The starting design is an 80-residue helical minibinder, modelled against a nucleotide-binding domain-containing protein from Bacilli.

Target sequence: MEDLYPAINEKYYVKIDCRVKGKGFSLMPITKYLEKFAPTFNKYIPAKFEVQCKIDETNCPSYDKVLWKVKNVGNEAKKRNCVRGQITERGKSITEPTSFSGPHYIECYLIKDSVCVAIGHVDVPIGENN

Starting design: SLSREVSEVVGLFKPEVQRILTRIGDRALRIFREQGLRPAVAYLSRPENKEALRRYVEPPGIDLLFLTLKALHAAAARAQ

The binder meets the target with helix 1, helix 5 and two loops. Its L12, F13, L64 and T68 gather around target F37, while its E8 forms a salt bridge with target K36. The backbones of binder L12, K14 and Y56 hydrogen bond to a target loop, at S26 and G24. Every structure and outcome here is computed by a model, with nothing measured in a lab.

What happens with V to Q at position 57, D to E at position 63 and L to M at position 64?

Prediction: The variant underperforms in silico by a wide margin. Binder V57 originally rests on target F25, L64 covers Y33, F37 and P46, and D63 grazes N129. The model cannot place the variant reliably, so its new contacts are unknown.

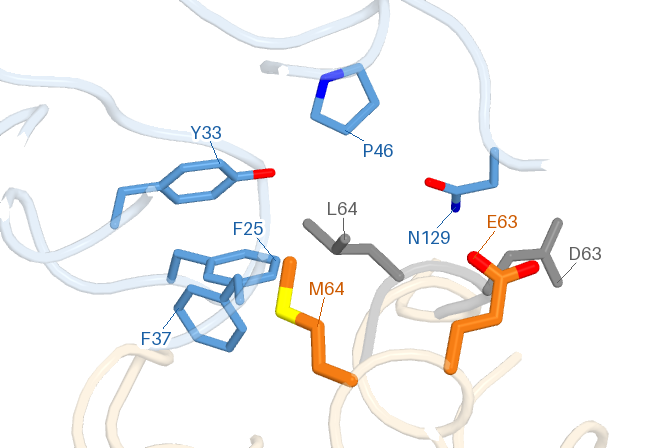
Binder mutations at 63 and 64, overlaid on the earlier pose near target F25, Y33, F37 and P46, with old side chains gray, new ones orange and target residues blue. Here and below, any dashes link polar atoms that lie close in one sampled model; only those that persist from model to model count as bonds in the text.

How about Y to E at position 56 with E to F at position 58?

Prediction: This pair also underperforms badly. No dependable pose emerges. Binder Y56 had a backbone bond to target G24, and E58 lay against K23 and K48. Removing an acid from between lysines may hurt, though either mutation could be responsible.

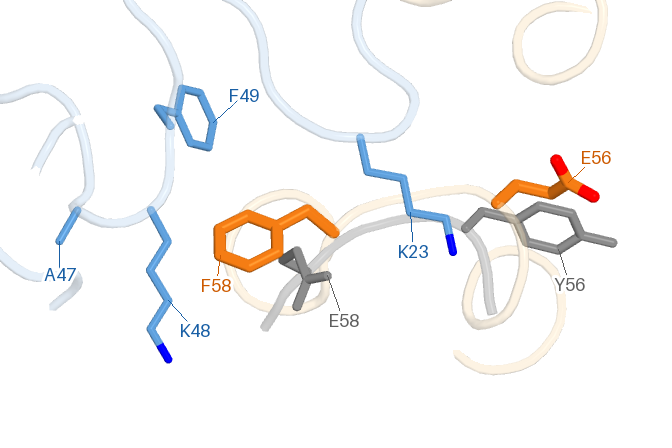
Binder F58 and E56, with target K23, A47, K48 and F49.

What about K to E at position 14 and Y to H at position 56?

Prediction: The variant strongly outperforms the start and becomes the working design. Both loop positions keep their backbone bonds to target G24. Binder E14 adds a salt bridge with K21 and contact with F25, while L64 leaves P46. An acid plausibly suits this lysine-rich edge better than another lysine, but H56 may contribute too.

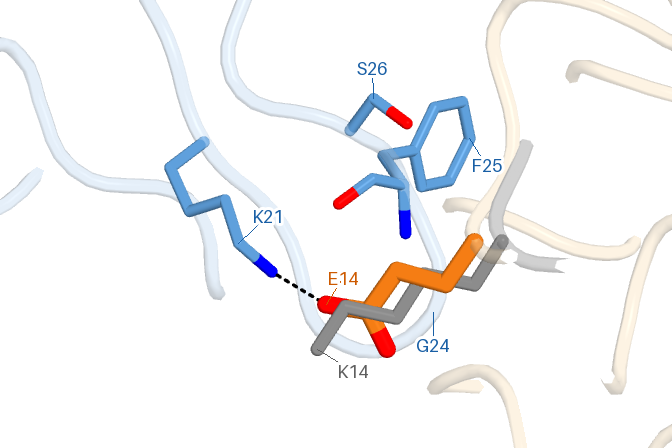
Binder K to E at position 14, beside target K21, G24, F25 and S26.

What do L to T at position 12 and T to Y at position 68 do?

Prediction: They underperform heavily, leaving the binder's placement uncertain. Binder L12 was nestled among target M28, K32, K36 and F37, and T68 touched F37 and hydrogen bonded to T40. Threonine may be too short for the first site, or tyrosine too bulky for the second.

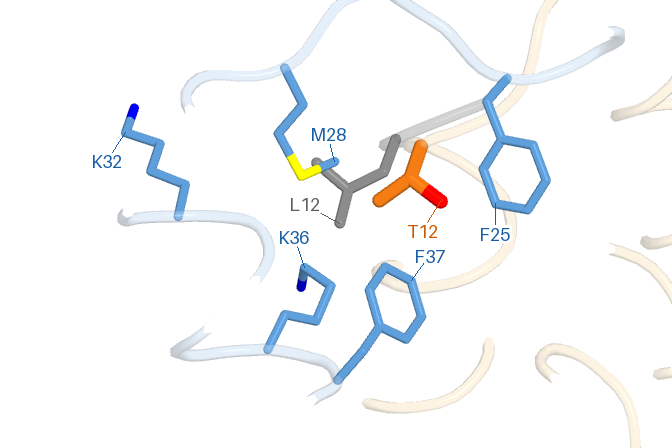
Binder L to T at position 12, among target F25, M28, K32, K36 and F37.

Does L to V at position 65 matter?

Prediction: It outperforms the working design and is carried forward. Neither side chain in this helix 5 position holds a steady target contact here, and binder H56 loses its bond to target G24. The contacts do not explain the gain.

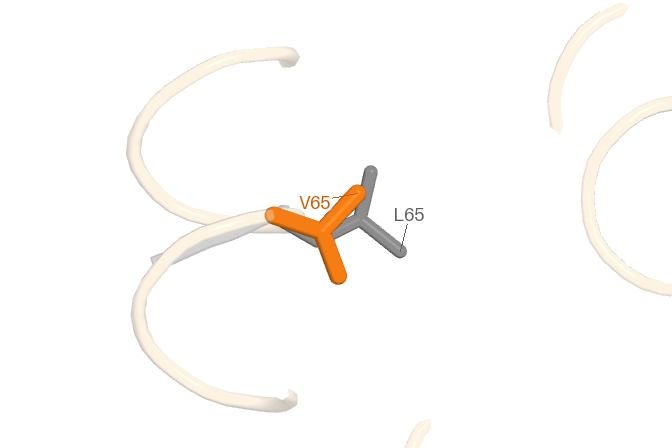
Binder L to V at position 65, with no target residue close enough to draw.

How does the binder take V to H at position 9, F to W at position 13 and T to N at position 68?

Prediction: The trio underperforms severely. All three original residues touch target F37, and binder F13 also meets F25 and bonds to S26 through its backbone. Added bulk or polarity may disturb this cluster, but the model offers no trustworthy pose to check.

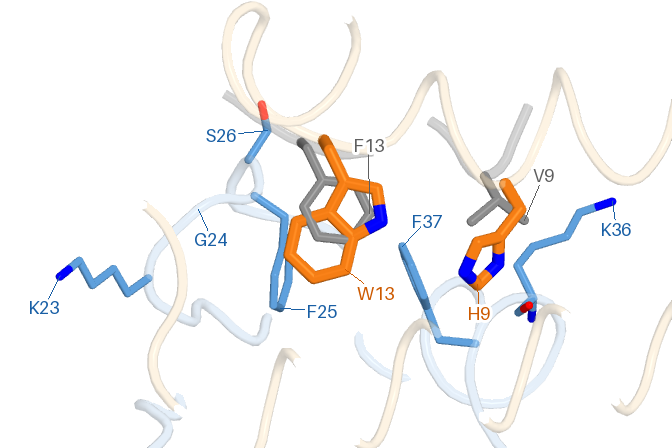
Binder W13 and H9, near target G24, F25, S26, K36 and F37.

And F to W at position 13 with E to F at position 58 and L to V at position 67?

Prediction: Here too the variant falls far short in silico, without a settled pose. The original binder residues contact target F25 and F37, K23 and K48, and F41, respectively. W13 and F58 have each appeared in another poor variant, but neither is tested alone.

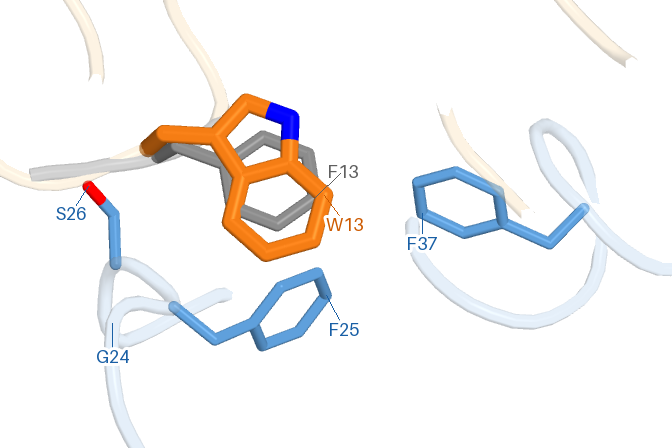
Binder F to W at position 13, beside target G24, F25, S26 and F37.

What follows from L to H at position 12, V to Y at position 57 and L to V at position 64?

Prediction: The combination underperforms by a long way. Binder H12 keeps the backbone bond to target S26 but loses K36. V64 reaches only F37, where leucine also met F25, Y33 and F41. Y57 sits more firmly on G24 and F25 than valine did, but binder P60 leaves K48 and L67 leaves F41.

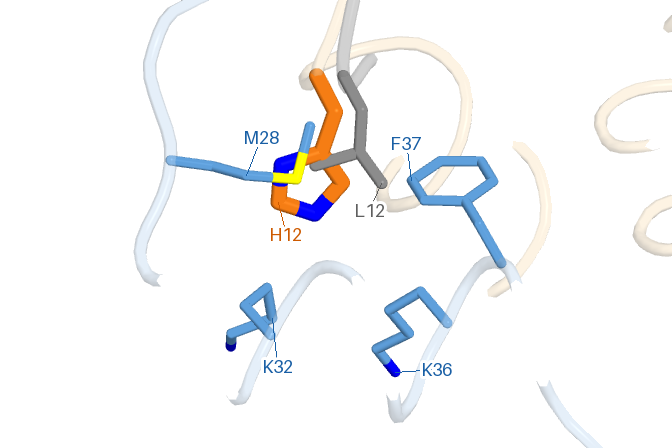
Binder L to H at position 12, among target M28, K32, K36 and F37.

What if E to K at position 14 comes with R to L at position 55?

Prediction: This variant underperforms. Binder K14 keeps its backbone bond to target G24 but gives up the K21 salt bridge and F25 contact, while H56 regains its G24 bond. Position 55 only brushes K23 either way, so the charge reversal seems the likelier cause.

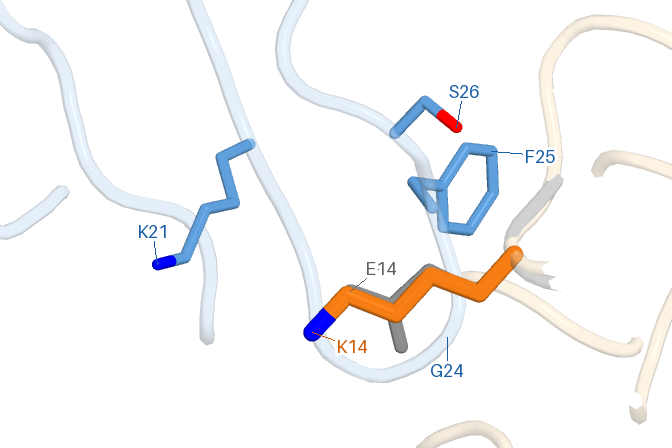
Binder E to K at position 14, near target K21, G24, F25 and S26.

How do D to S at position 63 and A to H at position 71 fare?

Prediction: They perform about level with the working design, which stays unchanged. Binder S63 drops a faint contact with target F41. H71 rests on P39 and T40, where alanine only skimmed T40, so added contact need not bring a gain.

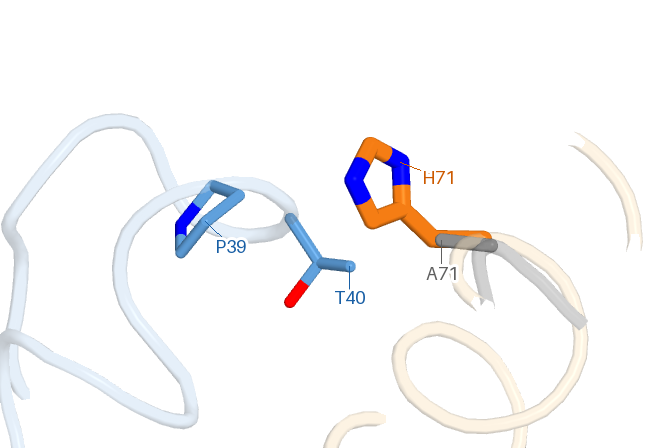
Binder A to H at position 71, beside target P39 and T40.

What comes of E to R at position 14, L to R at position 64 and T to Q at position 68?

Prediction: The variant underperforms sharply. Binder R14 loses the bridge to target K21. R64 keeps F37 and meets P39 but leaves F25, Y33 and F41, and Q68 trades F37 for a glancing touch of K36. The bridge from binder E8 to K36 also goes. Extra positive charge probably suits this lysine-rich face poorly.

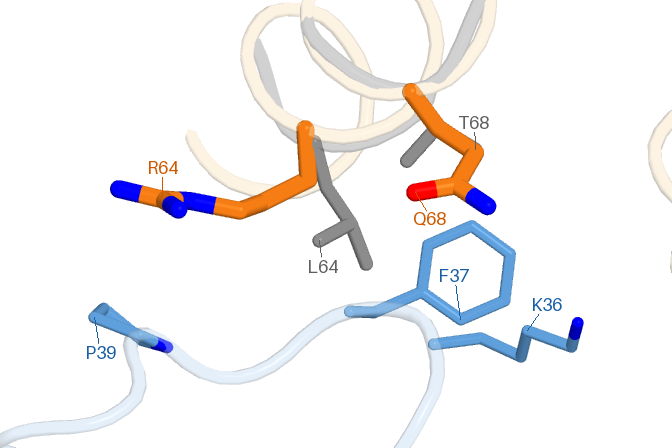
Binder R64 and Q68 near target K36, F37 and P39, with the old binder overlaid on the new pose.

What about adding rings, with R to Y at position 55, L to F at position 64 and L to Y at position 67?

Prediction: In silico, this set underperforms greatly. Binder F64 retains only target F37 from leucine's aromatic neighbours. Y67 adds T40 to its F41 contact, and Y55 still just grazes K23. Binder E58 and P60 leave K48 and T68 leaves F37, suggesting that the rings shift helix 5.

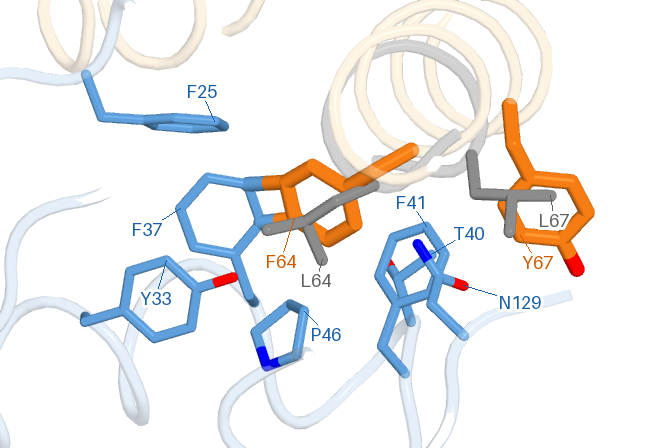
Binder F64 and Y67, near target F25, Y33, F37, T40 and F41.

How does helix 5 respond to P to I at position 60, L to P at position 64 and L to D at position 67?

Prediction: The variant outperforms the working design and replaces it. Binder I60 keeps target P46 and exchanges K48 for N129. P64 touches only F37, and D67 leaves F41 to skim N130. Although T68 loses F37, binder E8 gains a bridge to K32, and R55 and E58 gain backbone bonds to K23. Moving the proline may reseat the helix and the loop before it.

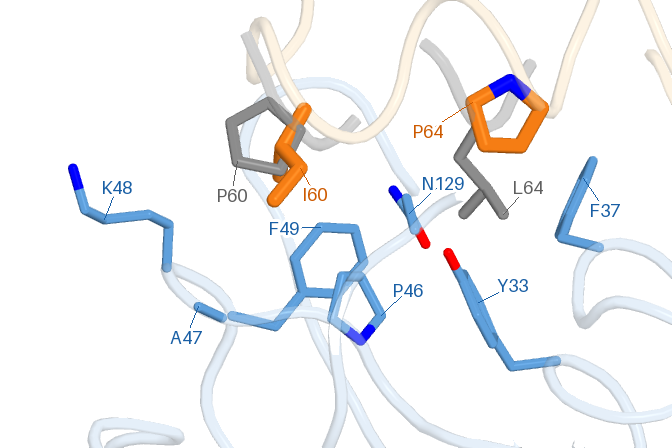
Binder I60 and P64, near target Y33, F37, P46, K48 and N129.

What does P to M at position 64 do alone?

Prediction: Methionine underperforms proline. It extends beyond target F37 to F25, Y33, F41, P46 and F49, and binder T68 regains F37. However, the E8 bridge to target K32, the R55 bond to K23 and the V57 contact with F25 disappear. Filling this patch may cost a better fit elsewhere.

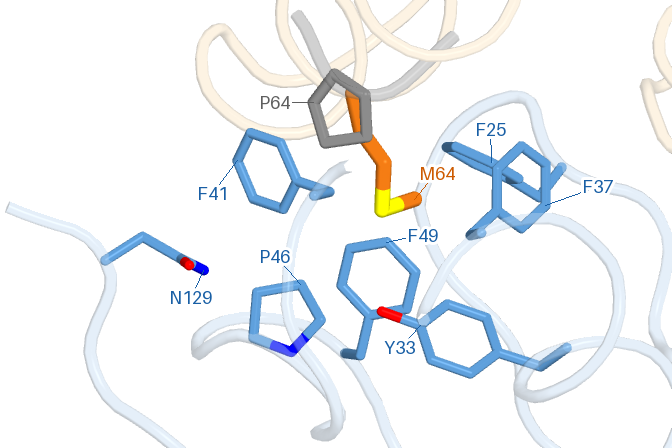
Binder P to M at position 64, among target F25, Y33, F37, F41, P46 and F49.

And R to Y at position 55 by itself?

Prediction: Little changes in silico, and arginine stays. Binder V65 loses a contact it has picked up with target F25, but the loop's bond to K23 survives. That bond uses the backbone, which may explain the tolerance.

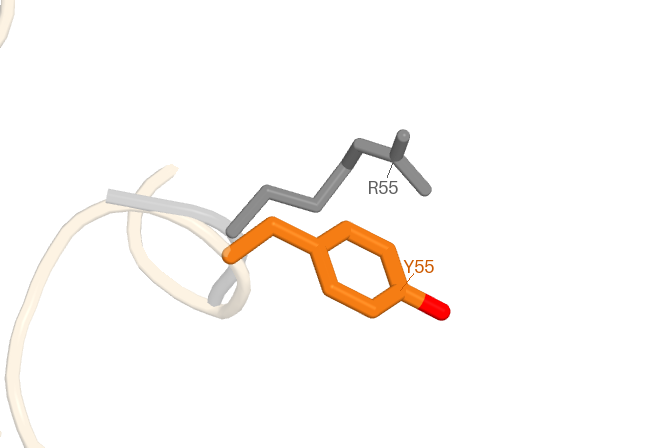
Binder R to Y at position 55, with no target residue near enough to show.

What if E to I at position 8 joins R to Y at position 55?

Prediction: The pair roughly ties with the working design and is not kept. Binder Y55 holds the bond to target K23, while I8 gives up the salt bridges to K32 and K36 and only brushes K36.

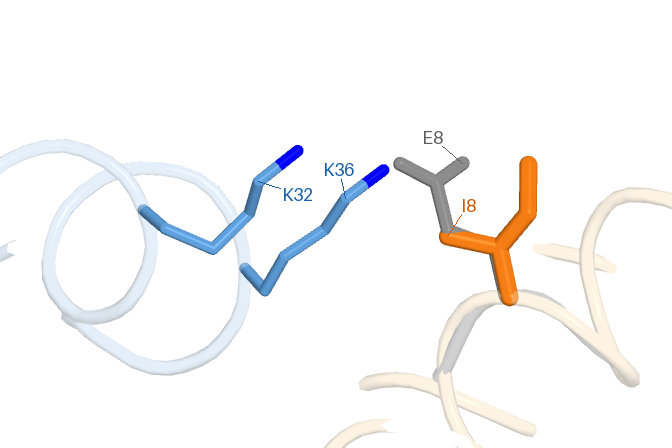
Binder E to I at position 8, near target K32 and K36.

How does E to I at position 8 do without its partner?

Prediction: Again performance is about even, so glutamate remains. The same bridges to target K32 and K36 vanish. They seem dispensable, perhaps because water competes well for exposed charges.

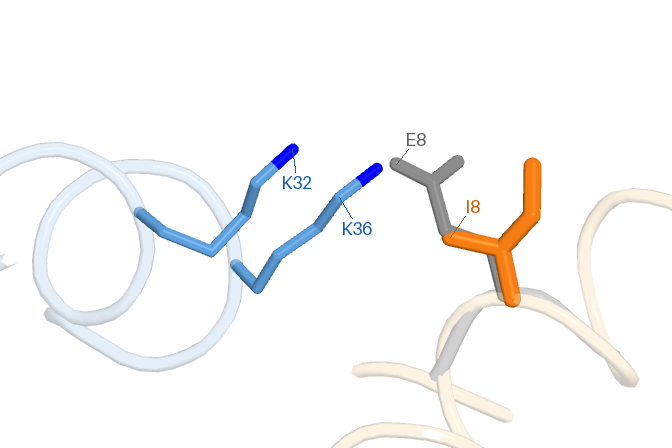
The single binder mutation E to I at position 8, beside target K32 and K36.

What about L to I at position 12?

Prediction: The swap underperforms dramatically. Binder I12 keeps target M28, F37 and the S26 backbone bond and gains F25, but loses K32 and K36. Binder E8 also leaves K32, V9 leaves F37 and V65 leaves F25. The side chains are equally large, so this helix 1 site appears to favor leucine's shape, as the poor threonine and histidine variants also hint.

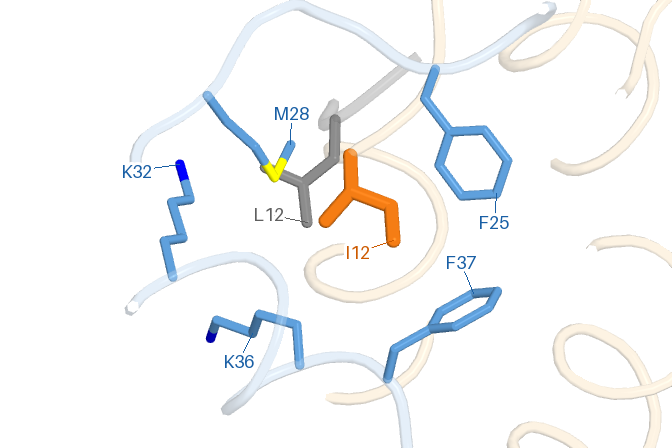
Binder L to I at position 12, among target F25, M28, K32, K36 and F37.

What happens with D to V at position 67?

Prediction: Valine underperforms aspartate. It settles against target F37, where aspartate only grazed N130, while binder V65 loses F25. A greasy residue here may draw helix 5 into a less favorable position.

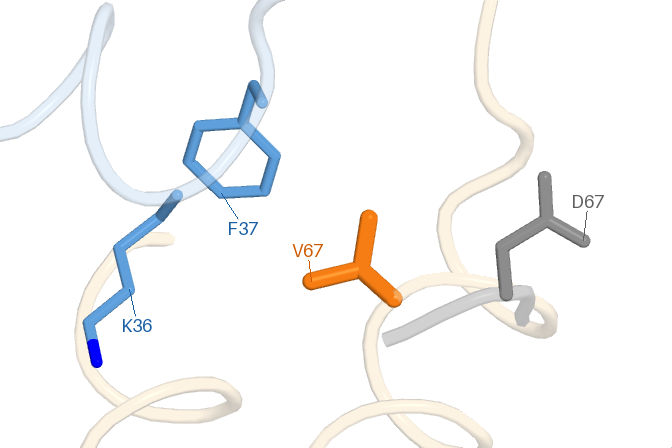
Binder D to V at position 67 near target K36 and F37, with the old binder overlaid on the new pose.

The best design overall carries E14, H56, I60, P64, V65 and D67. It far outperforms the start in silico, and its interface is predicted with confidence.

Final design: SLSREVSEVVGLFEPEVQRILTRIGDRALRIFREQGLRPAVAYLSRPENKEALRRHVEPIGIDPVFDTLKALHAAAARAQ

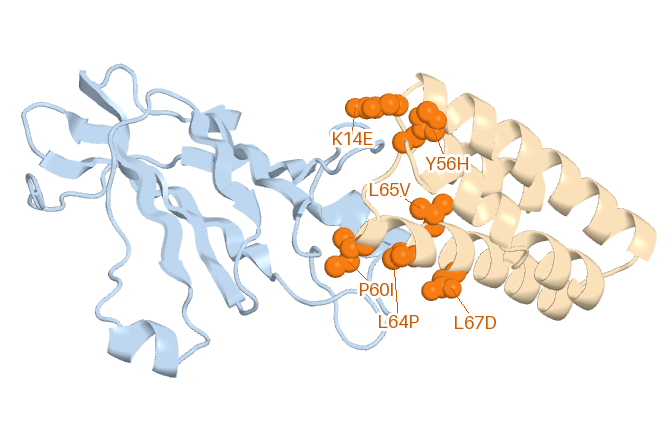
The final complex, with the target pale blue, the binder pale orange and changed side chains as orange spheres.

The predictions favor a hydrophobic core against target F25 and F37, supplied by binder V9, L12, F13, V57, P64 and V65. Leucine at position 12 is the clearest requirement, since even isoleucine falls far short. Around that core, backbone bonds from binder positions 12, 13, 14, 55 and 58 hold the target loop from K23 to S26.

Acids appear to suit the surrounding lysines, with binder E14 at target K21 and E58 beside K23 and K48, though neither is tested alone. Positions 8 and 55 tolerate the substitutions tried. In helix 5, the model prefers proline to methionine at 64, valine to leucine at 65 and aspartate to valine at 67. It argues against positive charge at 14, and against adding hydrophobic contact to helix 5 at the expense of the rest of the interface.